Designing an antibody Fv against a DUF982 protein

How can an antibody cover a surface where oily side chains sit among charges that are costly to strip of water? That is the problem posed by this mostly helical site on a DUF982 domain-containing protein from the Rhizobium/Agrobacterium group. All structures here, and all verdicts on whether binding rises, falls or holds steady, are computed rather than measured.

Target sequence: MARTHWQQPVTIGRDVIAGPHEAIRFMDRHWPPIKGMCFARAHLSCLAALDGRETAEDARLRFEAAVSEAKLH

Starting Fv: VH: QVQLVQSGAEVKKPGSSVKVSCKASGYTSDYDSIHWVRQAPGQGLEWIGVILPSIGFPAYNQKFKGRATITADKSTSTAYMELSSLRSEDTAVYYCARLGIFESGNSADKIVWGQGTLVTVSS VL: QIQLTQSPSSLSASVGDRVTITCSASSSIDNAYWYQQKPGKAPKAWIYKTSNLYSGVPSRFSGSGSGTDYTLTISSLQPEDFATYYCQQTYELPFTFGGGTKVEIK

A model of the two together, with the target as the first chain:
Amino acid sequence: MARTHWQQPVTIGRDVIAGPHEAIRFMDRHWPPIKGMCFARAHLSCLAALDGRETAEDARLRFEAAVSEAKLH
Amino acid sequence: QVQLVQSGAEVKKPGSSVKVSCKASGYTSDYDSIHWVRQAPGQGLEWIGVILPSIGFPAYNQKFKGRATITADKSTSTAYMELSSLRSEDTAVYYCARLGIFESGNSADKIVWGQGTLVTVSS
Amino acid sequence: QIQLTQSPSSLSASVGDRVTITCSASSSIDNAYWYQQKPGKAPKAWIYKTSNLYSGVPSRFSGSGSGTDYTLTISSLQPEDFATYYCQQTYELPFTFGGGTKVEIK
Repeated sequence: MARTHWQQPVTIGRDVIAGPHEAIRFMDRHWPPIKGMCFARAHLSCLAALDGRETAEDARLRFEAAVSEAKLH
Repeated sequence: QVQLVQSGAEVKKPGSSVKVSCKASGYTSDYDSIHWVRQAPGQGLEWIGVILPSIGFPAYNQKFKGRATITADKSTSTAYMELSSLRSEDTAVYYCARLGIFESGNSADKIVWGQGTLVTVSS
Repeated sequence: QIQLTQSPSSLSASVGDRVTITCSASSSIDNAYWYQQKPGKAPKAWIYKTSNLYSGVPSRFSGSGSGTDYTLTISSLQPEDFATYYCQQTYELPFTFGGGTKVEIK
């Protein structure tokens, strides 16, 4: 499966998240212990984008919502 | 391609627990999520929760939080949903369902439903 | 969470009639998904991403909509279309379904 990249990467502190694959790895490794519904939806959306079922931009928007929910920057 | 086969019907008493299994056969991937949905007799569909692929993290409809436990066993391609503190209003057909996958990356959302498991809660 | 209101809750129509089912969301969503369910059976995926028919769904079915208002249309009702139809949103969790529209043949 070809890697999907965002034209506008999401920045969290010093981390630059360039696409759905990197977003999933970040969510798996660096997320706060308490996870909300935006986190769950973003995780599903990033996998769907990698699978070609949702667009990369939809996944990016949902990932930004999860970042906001978790108050990461 | 993918089939979801659920465990058999159950009759339970109020206050007990039930655990429903959902075995996937055919092609599966780490991108597939398993959702749980129920349908009370003569009623509509109600989403219970999902287990996130790869990390095995469950997310629940708040209505069921504290009573529902969704798990998965990757080695057997089986997901489980356990509902505790059963009440008569929990009588329903419980379905598992998954989003489809596409081998070549073609875009289409697809959901495949299990056959359903009737859980009857009565004294 | 996003509520979906289907209308009508039931209808009775003759073979050959045009049938329209509506699904109204409490706030804007990206797509509607539709399922057909016959008595005693699991729901079947019918329409995905608002307007795309699943494989095997007859071309007399169509879907449309945007924002909060979505429709499923059967251009010429057939006896095998007797079922309950549900809309669903997957825009945000929890996923929610409409209350269903039962279609009966006169």

Numbering is sequential along each chain. At the start, heavy-chain CDR-H2 lies against target Phe39, Ala40, His43, Leu44 and Leu47. Light-chain CDR-L3 covers target Met37 and hydrogen-bonds through its backbone to target Arg41 and Arg62, while heavy-chain CDR-H3 meets a target loop at Arg53. Each trial modifies the running best, initially this Fv, and is compared with it.

1. Problem: What happens with heavy-chain G56L and D109K together? Solution: The variant is expected to be a stronger binder and becomes the running best. Heavy-chain position 56, in CDR-H2, has no steady target contact before or after. In CDR-H3, heavy-chain Asp109 also had none, whereas lysine grazes target Asp51, and the pose shifts. Trading a negative charge for a positive one near an aspartate plausibly helps, but neither mutation can be credited alone.

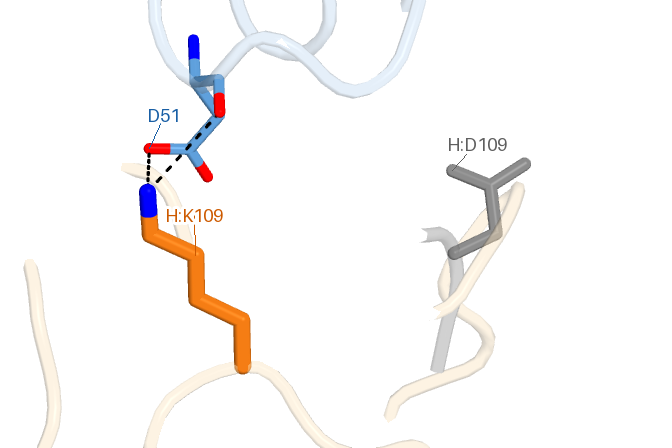
Heavy-chain D109K near target Asp51, with the old binder laid onto the new pose, the old side chain gray, the new one orange and target residues blue. Throughout, dashed lines are the polar contacts of just the one model drawn; the text counts only contacts that most of the models share.

2. Problem: How does heavy-chain F102Q fare alongside light-chain L93Y? Solution: The pair is predicted to be strongly deleterious. Heavy-chain Phe102 has no steady contact in the running best, but light-chain Leu93, in CDR-L3, nestles against target Met37, Ala40 and Arg41. The variant cannot be placed reliably on the target, so its contacts are unknown. Tyrosine may be too bulky for the leucine's space, although the glutamine could also contribute.

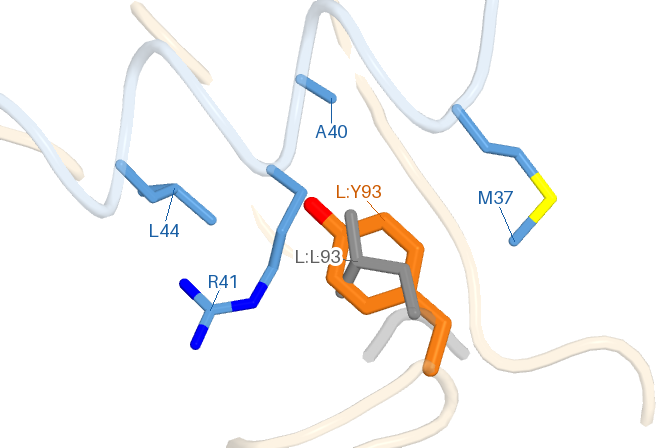
Light-chain L93Y with target Met37, Ala40, Arg41 and Leu44.

3. Problem: What does light-chain F95E do in CDR-L3? Solution: A weaker binder is expected. The phenylalanine lightly touches target Arg41 and Leu44, while glutamate makes no lasting contact, even with the arginine. Some packing appears elsewhere, but light-chain Tyr91 loses its backbone hydrogen bond to target Arg41, and light-chain Asp30 comes close to the like charge of target Glu54. The ring may help hold this loop in place.

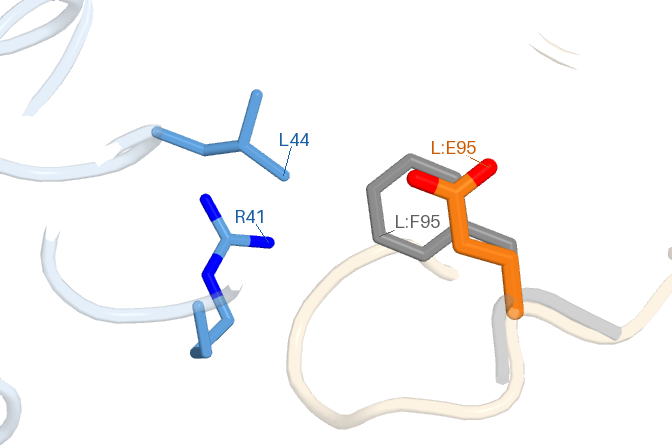
Light-chain F95E with target Arg41 and Leu44.

4. Problem: What comes of adding a hydroxyl to CDR-H2 through heavy-chain A59S? Solution: This is predicted to be deleterious. Alanine brushes target Ala40, whereas serine brushes target Pro9 in a different pose. A polar group may suit the original arrangement less well, but such faint contacts do not settle the cause.

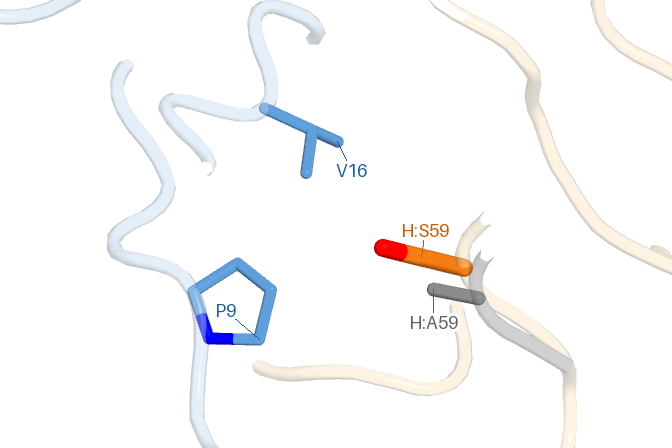
Heavy-chain A59S with target Pro9 and Val16, the old binder laid onto the new pose.

5. Problem: What follows from heavy-chain F57P with light-chain Y91D? Solution: The design is expected to be a far weaker binder. Heavy-chain Phe57, in CDR-H2, rests on target Lys35 and Phe39, and the backbone of light-chain Tyr91 bonds to target Arg41 and Arg62. No dependable pose emerges for the variant. Proline removes an aromatic surface and restricts the backbone, while aspartate might disturb CDR-L3 despite complementing the arginines in charge. Either or both could be responsible.

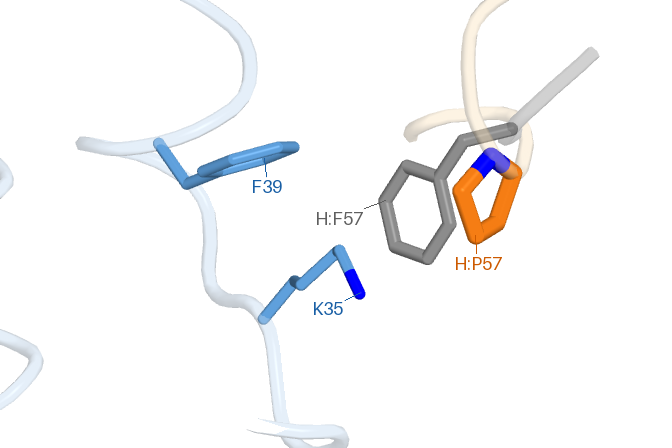
Heavy-chain F57P with target Lys35 and Phe39, the variant laid onto the earlier design's pose.

6. Problem: How do heavy-chain A108P and light-chain D30S affect the design? Solution: Together they are predicted to be strongly beneficial, and both are carried forward. Heavy-chain Ala108 had no steady contact, but proline sits against target Asp51 and Arg53. Elsewhere in CDR-H3, heavy-chain Gly100 gains a backbone hydrogen bond to target Arg53, and heavy-chain Ile101 gains packing against target Leu47 and Leu50. In CDR-L1, light-chain position 30 exchanges a faint contact with target Arg62 for one with target Asp58. Proline may favor a well-fitting loop shape, and serine may relieve repulsion from nearby acids, but their effects are not separated.

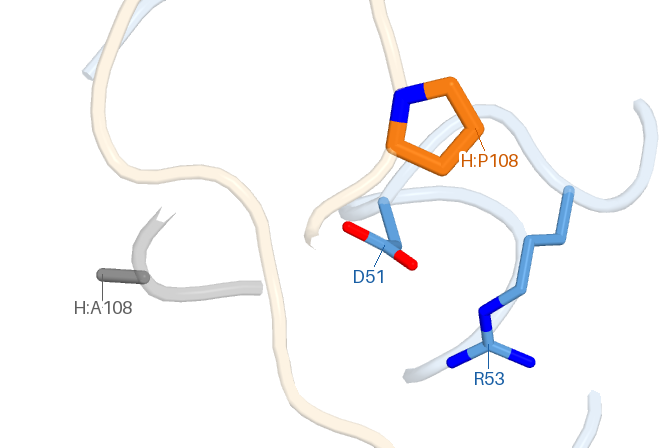
Heavy-chain A108P with target Asp51 and Arg53, the old binder laid onto the new pose.

7. Problem: What is the effect of heavy-chain I55V plus light-chain S30Y? Solution: A much weaker binder is expected. In CDR-H2, valine keeps isoleucine's contacts with target Asp28 and Phe39, while the tyrosine finds no steady partner in place of serine's touch on target Asp58. Heavy-chain Phe57 gains packing, but heavy-chain Ile101 leaves target Leu50, light-chain Phe95 leaves target Leu44, and heavy-chain Phe102 loses a backbone hydrogen bond to target Asp51. These scattered losses suggest a poorer overall fit that cannot be assigned to one mutation.

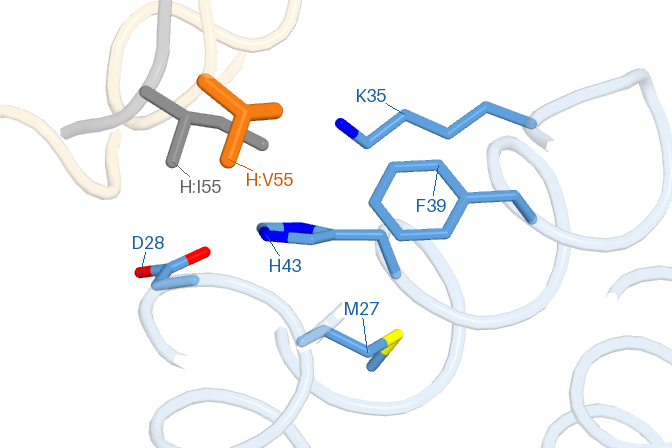
Heavy-chain I55V with target Met27, Asp28, Lys35, Phe39 and His43.

8. Problem: Where do heavy-chain F57Y and L99D lead? Solution: The combination is predicted to be deleterious. Heavy-chain Tyr57 retains the packing against target Lys35 and Phe39 and adds a hydrogen bond to that lysine's backbone. In CDR-H3, heavy-chain Asp99 lies against target Arg53 as leucine did and adds a salt bridge. Meanwhile, light-chain Tyr48 loses contact with target Gly52. Perhaps the new bonds do not repay the cost of removing water from the polar groups.

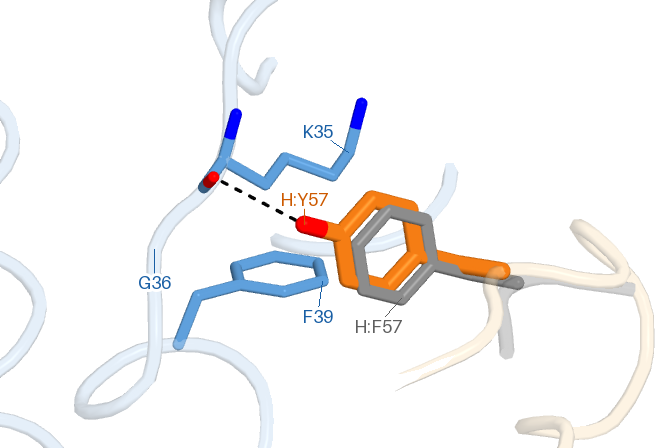
Heavy-chain F57Y with target Lys35, Gly36 and Phe39.

9. Problem: How does CDR-H3 respond to heavy-chain F102R? Solution: The result is expected to be a stronger binder, and it becomes the running best. The backbone hydrogen bond to target Asp51 remains, and arginine also packs against that residue. A long, positive side chain probably suits this acidic spot better than a phenyl ring, although no salt bridge is evident.

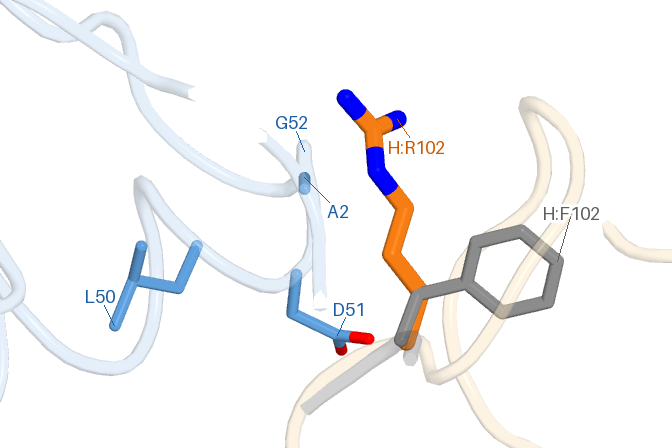
Heavy-chain F102R with target Ala2, Leu50, Asp51 and Gly52.

10. Problem: What if heavy-chain S33D is combined with light-chain Y91H? Solution: The prediction is strongly deleterious. In CDR-H1, heavy-chain Ser33 had no steady contact, whereas aspartate presses a charge against target Leu44. Light-chain His91 keeps the backbone bond to target Arg62 but loses the one to target Arg41. Among other changes, heavy-chain Tyr31 and Pro53 part from target His21 and His43 respectively, while heavy-chain Arg102 gains a salt bridge to target Asp51. The charge against leucine and the lost bonds are all plausible costs.

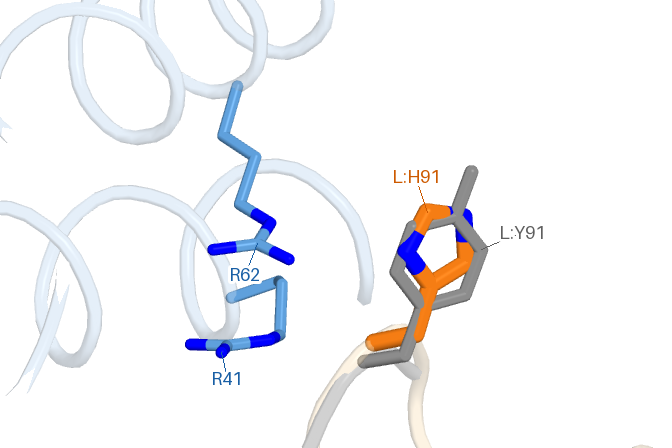
Light-chain Y91H with target Arg41 and Arg62.

11. Problem: What does heavy-chain K109P do in CDR-H3? Solution: This variant is expected to be a weaker binder. Lysine's backbone hydrogen-bonds to target Asp51. Proline loses that bond and leans on target Arg53, which heavy-chain Pro108 no longer packs against. Proline has no backbone amide hydrogen to donate, which may explain the cost.

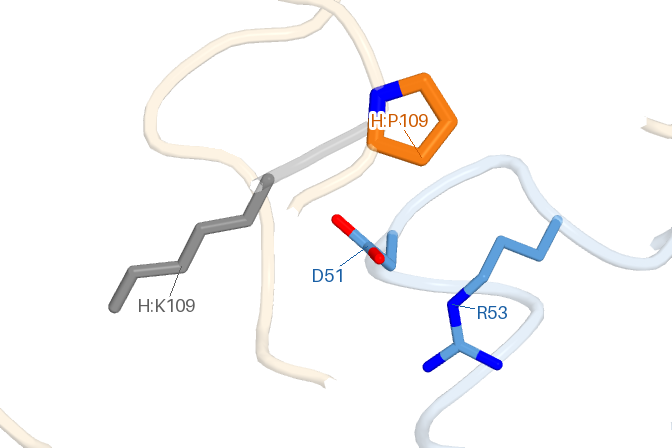
Heavy-chain K109P with target Asp51 and Arg53.

12. Problem: How does heavy-chain P53V fare in CDR-H2? Solution: It is predicted to be roughly neutral, and the running best stays. Proline lies against target His43 and Leu47, while valine has no steady contact. Heavy-chain Ser54 gains a hydrogen bond to target Asp28, and heavy-chain Arg102 gains one to the backbone of target Leu50. Heavy-chain Tyr31 trades target His21 for Ile24, and light-chain Tyr91 loses its bond to target Arg41. The gains and losses appear to cancel.

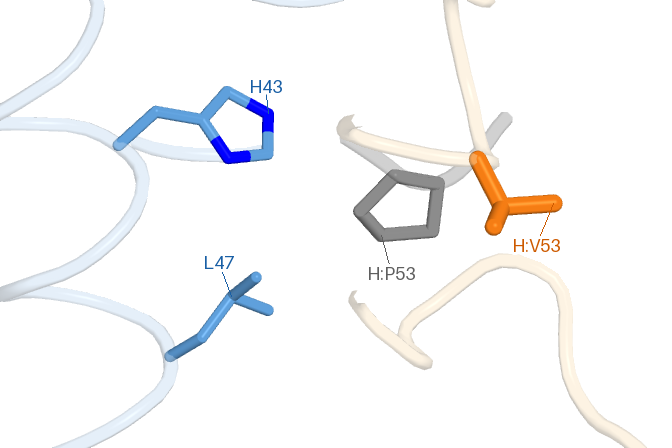
Heavy-chain P53V with target His43 and Leu47.

13. Problem: What results from heavy-chain L99Y with light-chain Y54W? Solution: Predicted binding is about unchanged, and neither is kept. The new tyrosine contacts target Arg53 as leucine did, and in CDR-L2 tryptophan turns a glancing touch on that arginine into packing. Heavy-chain Ile101 and Arg102 also gain contacts. Target Arg53 may already be so well covered that larger rings add little.

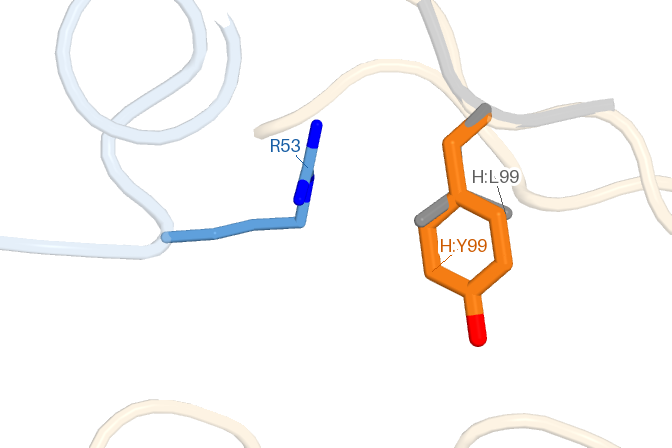
Heavy-chain L99Y with target Arg53.

14. Problem: What happens when heavy-chain P53Y brings an aromatic ring into CDR-H2? Solution: The mutation is predicted to be about neutral and is not retained. Tyrosine gives up proline's contacts with target His43 and Leu47 without making steady ones of its own. As with valine, heavy-chain Tyr31, Ser54 and Arg102 gain contacts with target Ile24, Asp28 and Leu50 respectively, which may compensate.

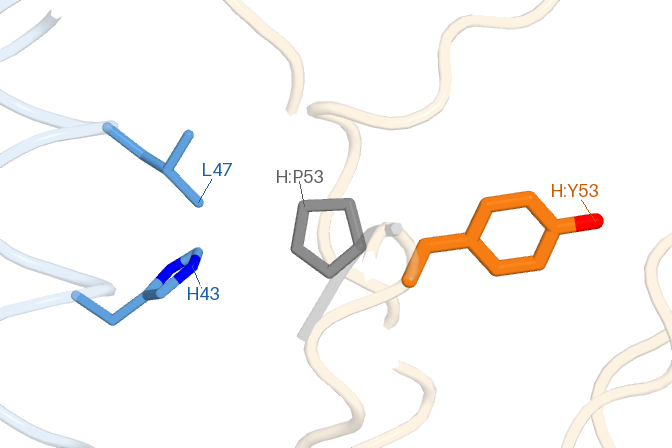
Heavy-chain P53Y with target His43 and Leu47.

15. Problem: What is the effect of heavy-chain L52Q in CDR-H2? Solution: It is expected to give a weaker binder. Glutamine preserves leucine's packing against target His43 and Leu44 and adds a hydrogen bond to the histidine. Although some packing appears elsewhere, heavy-chain Tyr31 loses target His21 and heavy-chain Pro53 loses target His43. A polar amide probably suits this largely oily patch less well than leucine does.

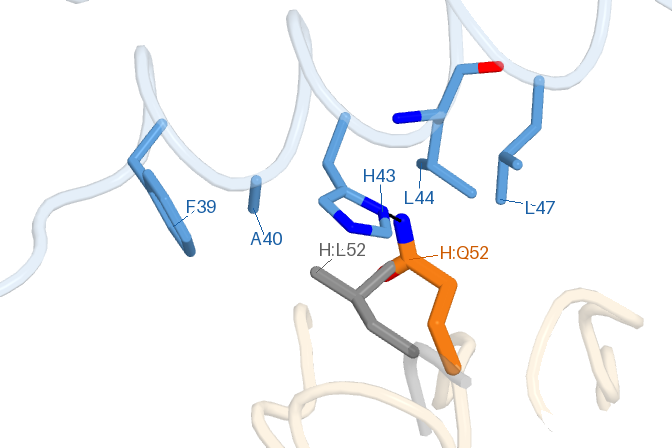
Heavy-chain L52Q with target Phe39, Ala40, His43, Leu44 and Leu47.

The best design overall comes from trial 9. It carries heavy-chain G56L, F102R, A108P and D109K with light-chain D30S. Its interface is modelled with confidence, and it is expected to be a far stronger binder than the start.

Final Fv: VH: QVQLVQSGAEVKKPGSSVKVSCKASGYTSDYDSIHWVRQAPGQGLEWIGVILPSILFPAYNQKFKGRATITADKSTSTAYMELSSLRSEDTAVYYCARLGIRESGNSPKKIVWGQGTLVTVSS VL: QIQLTQSPSSLSASVGDRVTITCSASSSISNAYWYQQKPGKAPKAWIYKTSNLYSGVPSRFSGSGSGTDYTLTISSLQPEDFATYYCQQTYELPFTFGGGTKVEIK

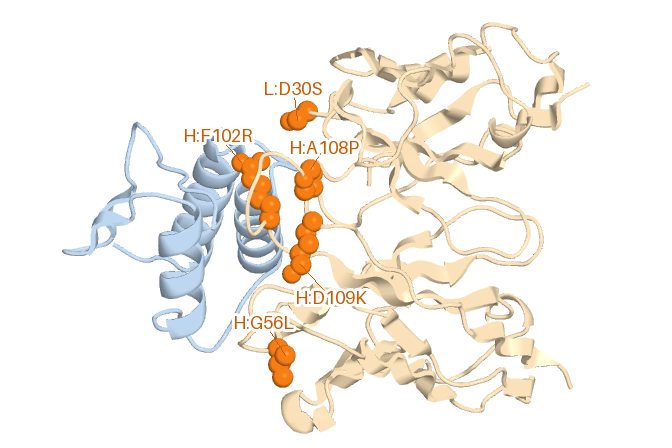
The final complex, with the target pale blue, the binder pale orange and side chains that differ from the start as orange spheres.

On the target's helical face, the predictions favor nonpolar side chains. Heavy-chain Val50, Leu52, Ile55, Phe57 and Ile101 between them cover target Phe39, His43, Leu44, Leu47 and Leu50, with heavy-chain Tyr31 reaching target His21. Light-chain Leu93 and Phe95 pack around target Arg41, while the backbones of light-chain Thr90 and Tyr91 bond to it, and the latter also to target Arg62.

Around target Asp51 and Arg53, the predictions favor backbone hydrogen bonds from heavy-chain positions 100, 102 and 109, with arginine at 102. Heavy-chain Pro108 and Lys109 and a small, neutral light-chain Ser30 belong to the favored design, though each arrived with a second mutation. Light-chain Tyr33 and Lys49 add bonds to the target loop's backbone. Heavy-chain position 53 tolerates proline, valine or tyrosine.

The predictions argue against polar replacements at heavy-chain positions 52 and 59 or light-chain position 95, and against proline at heavy-chain position 109. Paired mutations also suggest caution with bulk at light-chain positions 30 and 93, acids at heavy-chain positions 33 and 99, and replacing heavy-chain Phe57 or light-chain Tyr91. An extra hydrogen bond or salt bridge does not by itself signal stronger predicted binding.